Q: What is the target, and where does the binder sit?

A: The target is copper-exporting P-type ATPase A from Bacteroidales, possibly just one domain of it. The site is a lysine-rich surface made of a helix and neighboring loops and strand.

Q: The target sequence is: MKTRKLFLFAISLLLFGLTANAQEKKNGKQKKDVVTFTVNMTCDNCKKRIEKNVSWEKGVKDLRVDLEKKAVTITYNPQKTTKEKLKTTIEKLEYTCEIAE

The starting minibinder, 83 residues long, is: SPFGEMQRQARALLRLMAQLPPHPLPAQYRRLDAAMRRFLEAFIRARRNADDNPEMPEETRRREQRKIARAKRRIERAYARVQ

Here is the predicted structure of the unmutated complex.
Amino acid sequence: MKTRKLFLFAISLLLFGLTANAQEKKNGKQKKDVVTFTVNMTCDNCKKRIEKNVSWEKGVKDLRVDLEKKAVTITYNPQKTTKEKLKTTIEKLEYTCEIAE
Amino acid sequence: SPFGEMQRQARALLRLMAQLPPHPLPAQYRRLDAAMRRFLEAFIRARRNADDNPEMPEETRRREQRKIARAKRRIERAYARVQ
Repeated sequence: MKTRKLFLFAISLLLFGLTANAQEKKNGKQKKDVVTFTVNMTCDNCKKRIEKNVSWEKGVKDLRVDLEKKAVTITYNPQKTTKEKLKTTIEKLEYTCEIAE
Repeated sequence: SPFGEMQRQARALLRLMAQLPPHPLPAQYRRLDAAMRRFLEAFIRARRNADDNPEMPEETRRREQRKIARAKRRIERAYARVQ
């Protein structure tokens, strides 16, 4: 029975350490998130259409379009839009759009 | 300011679009594309500043947000006419 008491004591010490990390303070600033899509864009006109339509979406804070890598990287406010809405915006232009790994 | 820069780029883009002939030359299309890209970059920065700047008075924020939205609609309509 003494080994069970020592085991519970050791678990308590581990949990105490984890709770200490939970006290980290938020700065209270507006959240942002980043998503990268792979898009089957093949030309500069494709890039321009994506740039314009994504820039119009509410909550988009930054946009990088790399035609050679077929990558669209979007910084956005998750309170105003979602990666699913951004994906849909690109797909409505008749491109395939998948989250990049 | 990011708002002032967006206004300058919007005016430049509108002037360029107003000066385009019915059948623009390839170089004129390239100038239009560059101007549109500059405006879109300035637009995003202005909107980000109006949304996120904690030092901006709330009435200024609302006023800039309305003007940014108006600039978007104005450019959108003008650009549709030249495509």

How are its mutants judged?

A: Every effect comes from comparing predicted interfaces, so structures and outcomes alike are computed, not measured. Each mutant is made from the running best and compared with it.

Q: What does Lys72Tyr do?

A: Binder Lys72, in helix 3, rests against target Trp56. The swap is predicted to impair binding. No reliable pose emerges, but the lost positive charge may matter beside that aromatic ring.

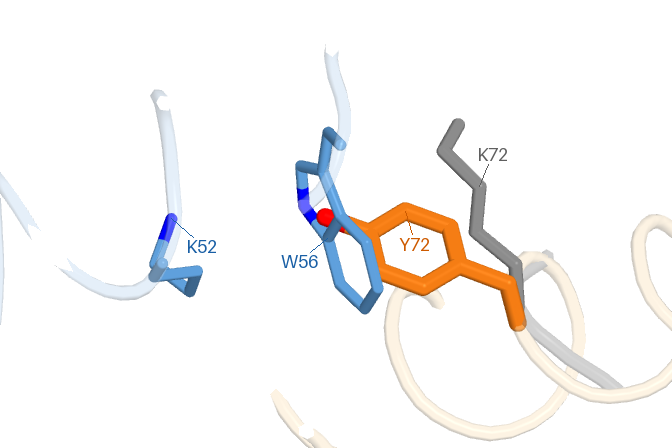
Lys72Tyr overlaid on the earlier pose, with the old side chain gray, the new one orange, and target Lys52 and Trp56 blue. Throughout, dashed lines are the polar contacts of just the one model drawn; a bond that most other predictions lack is treated as absent in the text.

Q: And Asp52Pro?

A: Binder Asp52, in helix 2, forms a salt bridge with target Lys61. Predicted binding is weaker, with the binder's placement uncertain. Proline removes the charge and may also distort the helix.

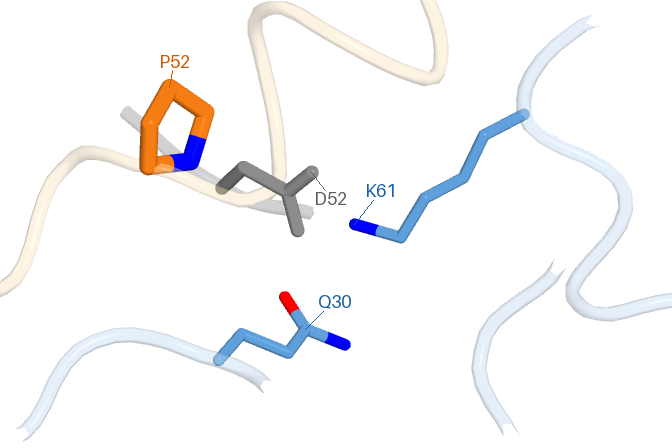
Asp52Pro overlaid on the earlier pose, with target Gln30 and Lys61.

Q: What about Arg37Trp?

A: Arg37, in the binder's helix 2, pairs with target Glu51. The calculation disfavors the swap and gives no dependable pose. A bulky, neutral ring presumably cannot replace that salt bridge.

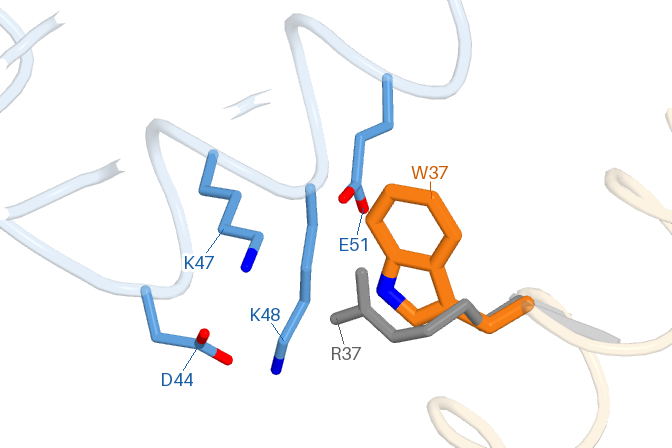
Arg37Trp overlaid on the earlier pose, with target Asp44, Lys47, Lys48 and Glu51.

Q: How does Lys72Arg fare?

A: Replacing the lysine that touches target Trp56 with arginine is predicted to stabilize the complex, and this mutant becomes the running best. Arg72 lies against the same ring. Its flat, charged guanidinium group may make a better cation–π interaction, the attraction between a positive charge and an aromatic face.

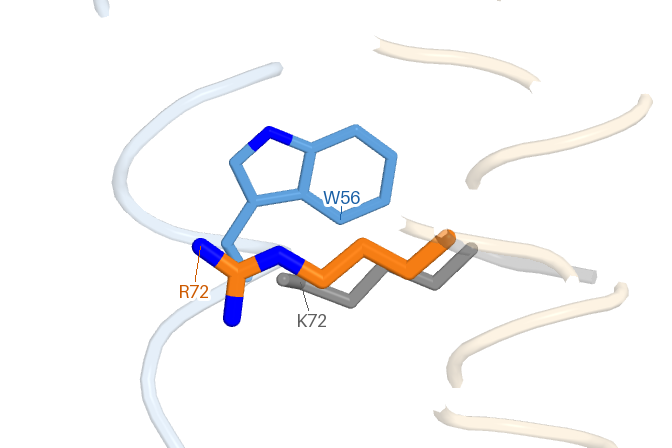
Lys72Arg beside target Trp56.

Q: What happens with Arg72Glu?

A: This reverses the charge next to target Trp56. The modelled interaction gets far weaker. The pose is unresolved, though a carboxylate would be a poor partner for an electron-rich ring face.

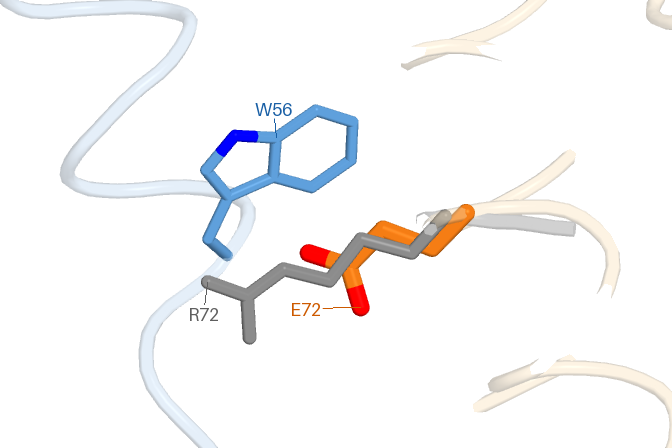
Arg72Glu overlaid on the earlier pose, with target Trp56.

Q: And Phe43Met?

A: Binder Phe43 presses on target Trp56 from helix 2. Methionine is predicted to destabilize the complex greatly. No trustworthy arrangement results; a flexible chain may support the tryptophan less well than a rigid ring does.

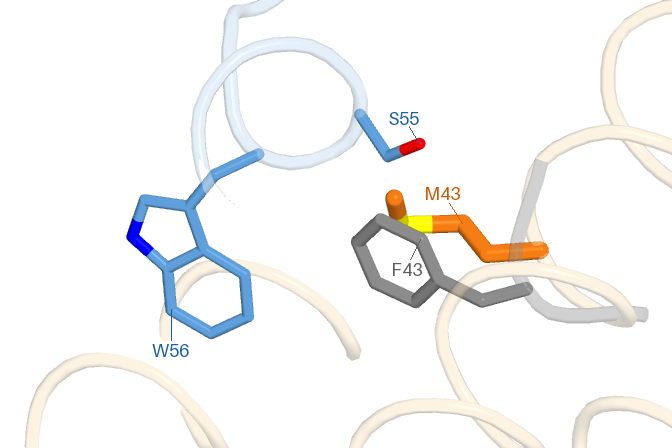
Phe43Met with target Ser55 and Trp56.

Q: What does Arg72Ile do?

A: It puts a branched hydrocarbon where arginine meets target Trp56. Predicted binding is much weaker, and the docking is uncertain. Hydrophobicity alone seems insufficient here.

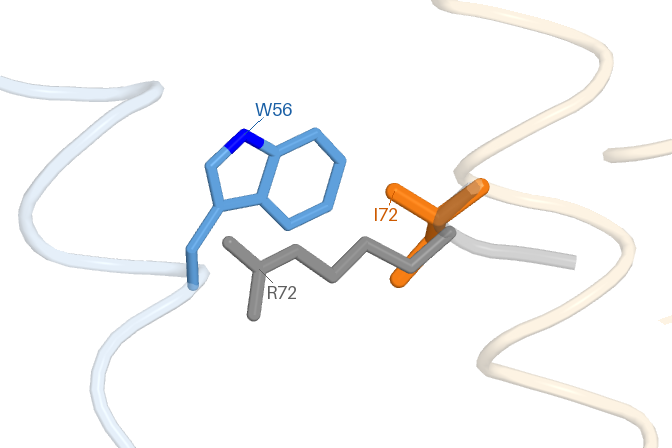
Arg72Ile overlaid on the earlier pose, with target Trp56.

Q: What about Val82Leu?

A: Binder Val82, near the end of helix 3, has no consistent contact with the target. Leucine is disfavored by the calculation. There is no reliable pose, and the contacts do not explain the result.

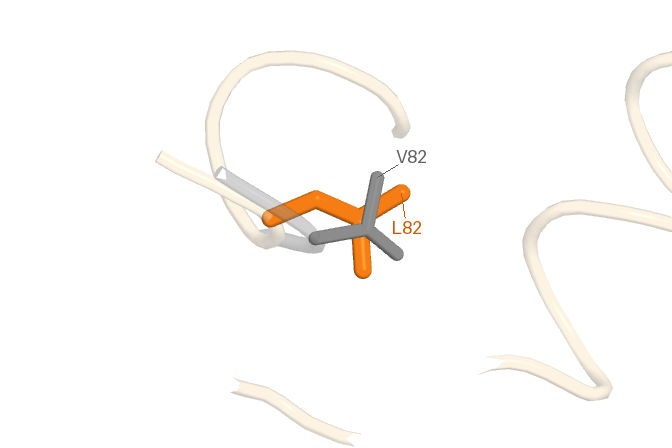
Val82Leu, with no target residue close enough to draw.

Q: How does Asp33Glu compare?

A: Binder Asp33, in helix 2, nestles against target Lys48 and forms a salt bridge with it. The swap is predicted to impair binding severely, leaving the pose in doubt. Since the charge is unchanged, the extra methylene may misplace the carboxylate.

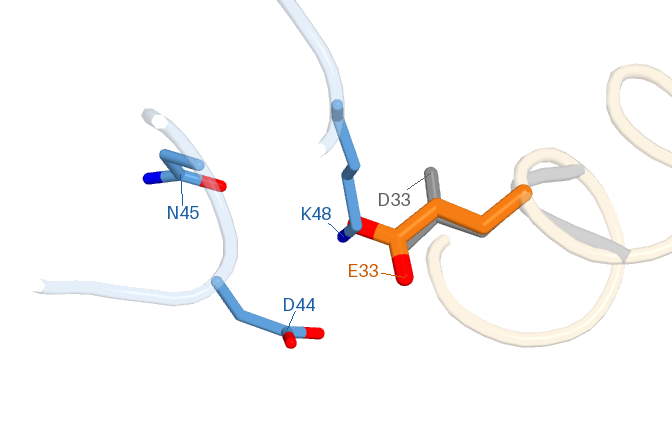
Asp33Glu overlaid on the earlier pose, with target Asp44, Asn45 and Lys48.

Q: And Arg72Gln?

A: The arginine against target Trp56 becomes a neutral amide. The calculation strongly disfavors this and cannot place the binder with confidence. Polarity apparently does not substitute for positive charge.

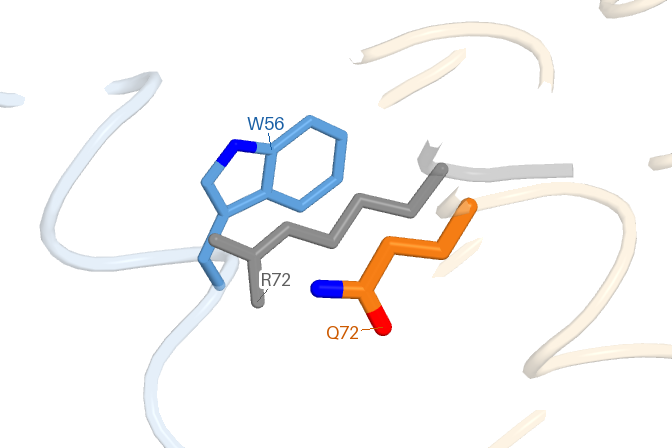
Arg72Gln beside target Trp56.

Q: What happens with Glu41Arg?

A: Binder Glu41 lies in helix 2 without a persistent target partner. The modelled interaction gets far stronger, so Arg41 joins Arg72 in the running best. The new arginine has no persistent partner either, so direct contacts do not explain the gain. Altered charge balance within the binder is one possibility.

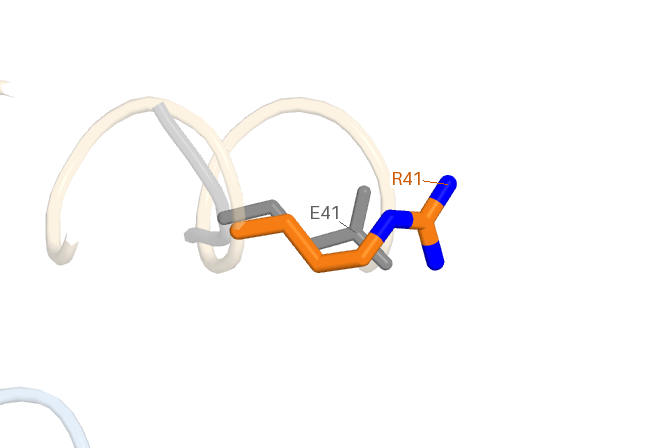
Glu41Arg, with no target residue near enough to show.

Q: What about Arg72Leu?

A: Leucine, which suits helices, replaces the arginine resting on target Trp56. This is predicted to destabilize the complex substantially, and no clear pose forms. As with isoleucine, losing the cation is the likely cause.

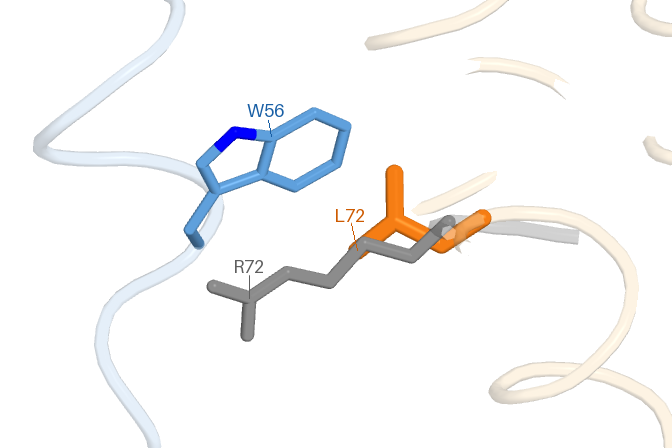
Arg72Leu overlaid on the earlier pose, with target Trp56.

Q: How does Asp51Arg fare?

A: Binder Asp51, in helix 2, makes a salt bridge with Lys80 in a target loop. Predicted binding is far weaker. The geometry is uncertain, but reversing the charge probably turns attraction into repulsion.

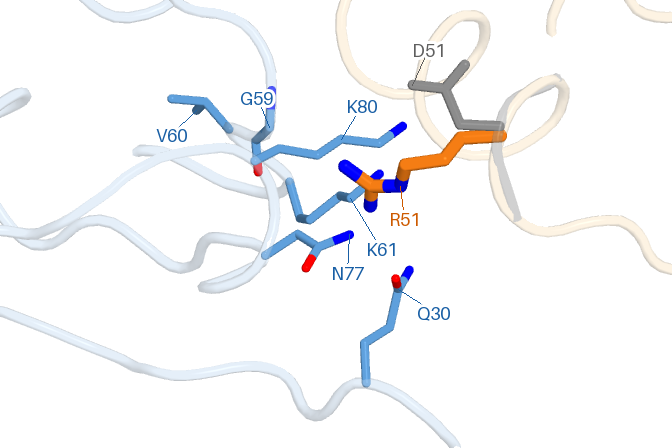
Asp51Arg overlaid on the earlier pose, with target residues including Gly59, Val60, Lys61 and Lys80.

Q: What does Arg37Trp do in the present running best?

A: Here binder Arg37 forms salt bridges with target Asp44 and Glu51, while sitting near the like charge of target Lys47. Tryptophan is heavily disfavored by the calculation, with no dependable pose. Losing the acidic partners seems to outweigh any relief from repulsion.

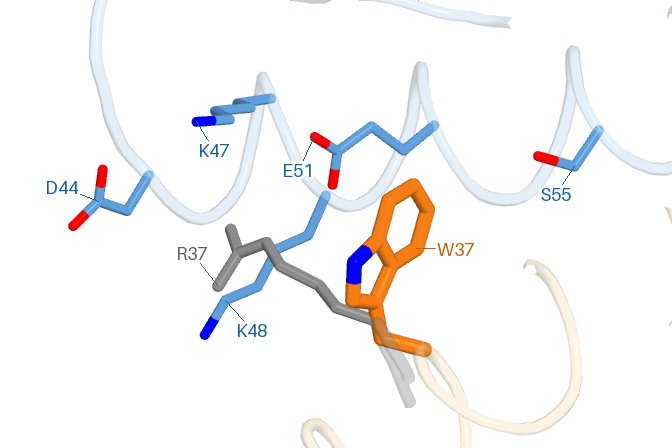
Arg37Trp with target Asp44, Lys47, Lys48, Glu51 and Ser55.

Q: And Asp33Asn?

A: Binder Asp33 holds its salt bridge to target Lys48 but lies near target Asp44, another acid. The modelled interaction gets much weaker. Asn33 still touches Lys48 and hydrogen-bonds to it, suggesting that a neutral hydrogen bond cannot match the charge pair.

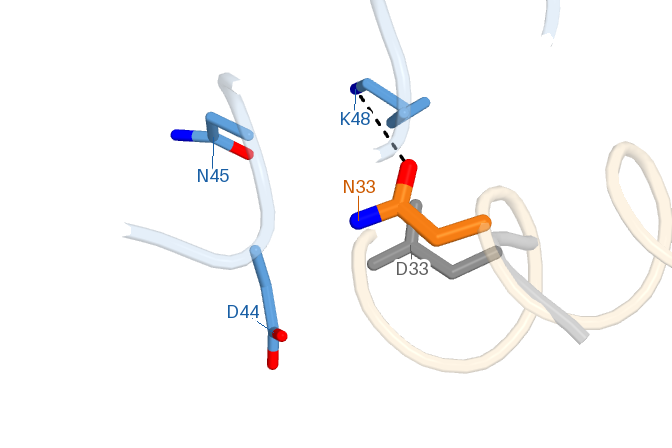
Asp33Asn with target Asp44, Asn45 and Lys48.

Q: What about Tyr29Gln?

A: Binder Tyr29, in helix 2, makes no lasting contact with the target. The swap is predicted to improve binding greatly and is carried into the running best. Gln29 makes no lasting contact either, so the interface offers no direct explanation.

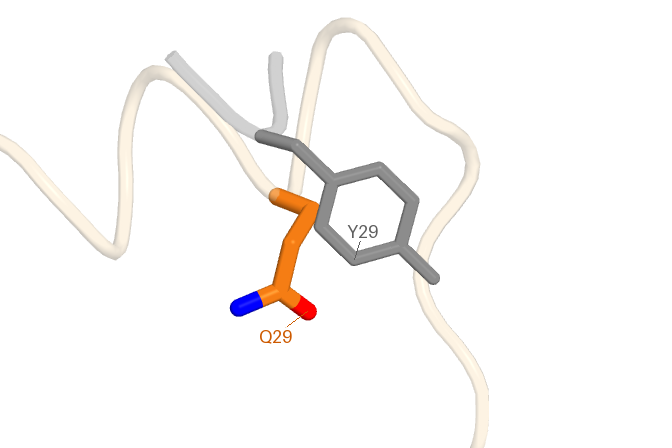
Tyr29Gln, with no target residue close enough to draw.

Q: How does Phe43Leu compare?

A: Binder Phe43 sits against target Trp56. With leucine, predicted binding is weaker, and the running best stands. Leu43 still touches Trp56, and binder Ile75 now does too. However, binder Leu40 loses contact with that ring, binder Arg37 loses its salt bridge to target Glu51, and binder Arg47 loses its hydrogen bond to the backbone of target Val60. Taken with the methionine mutant, this suggests that the phenyl ring helps seat the wider interface.

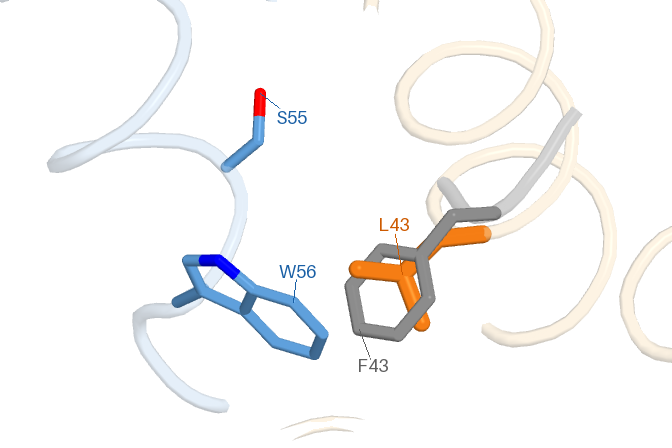
Phe43Leu with target Ser55 and Trp56.

Q: Which design is best overall?

A: Tyr29Gln + Glu41Arg + Lys72Arg, which has a confidently modelled interface and far stronger predicted binding than the start. Its sequence is: SPFGEMQRQARALLRLMAQLPPHPLPAQQRRLDAAMRRFLRAFIRARRNADDNPEMPEETRRREQRKIARARRRIERAYARVQ

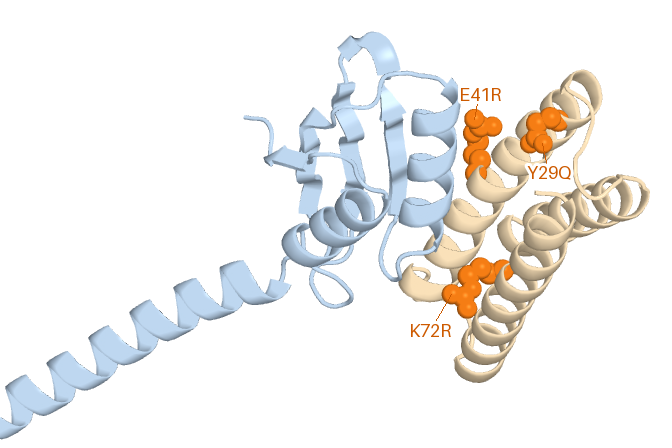
The whole final complex, with the target pale blue, the binder pale orange, and the side chains of Tyr29Gln + Glu41Arg + Lys72Arg as orange spheres.

Q: What does this target want from a binder?

A: The predictions favor surrounding target Trp56 with hydrophobic side chains and a cation. Binder Phe39, Leu40, Phe43 and Arg72 gather against it, and binder Glu76 adds a hydrogen bond. Position 43 does best with phenylalanine among the residues tried, and position 72 with arginine, followed by lysine.

Around that center, the predictions favor complementary charges: binder Asp33 with target Lys48, binder Arg37 with target Glu51, binder Asp51 with target Lys80, and binder Asp52 with target Lys61. Binder Arg47 and Arg48 hydrogen-bond to the target backbone, while binder Ile44 and Tyr79 add packing, though no mutant tests these positions. Gln29 and Arg41 in the binder are strongly favored despite lacking consistent target contacts.

The calculation argues against neutral or acidic residues at binder position 72, methionine or leucine at 43, tryptophan at 37, a charge reversal at 51, proline at 52 and leucine at 82. At 33, even glutamate and asparagine are strongly disfavored, so both the length and the charge of aspartate appear to matter.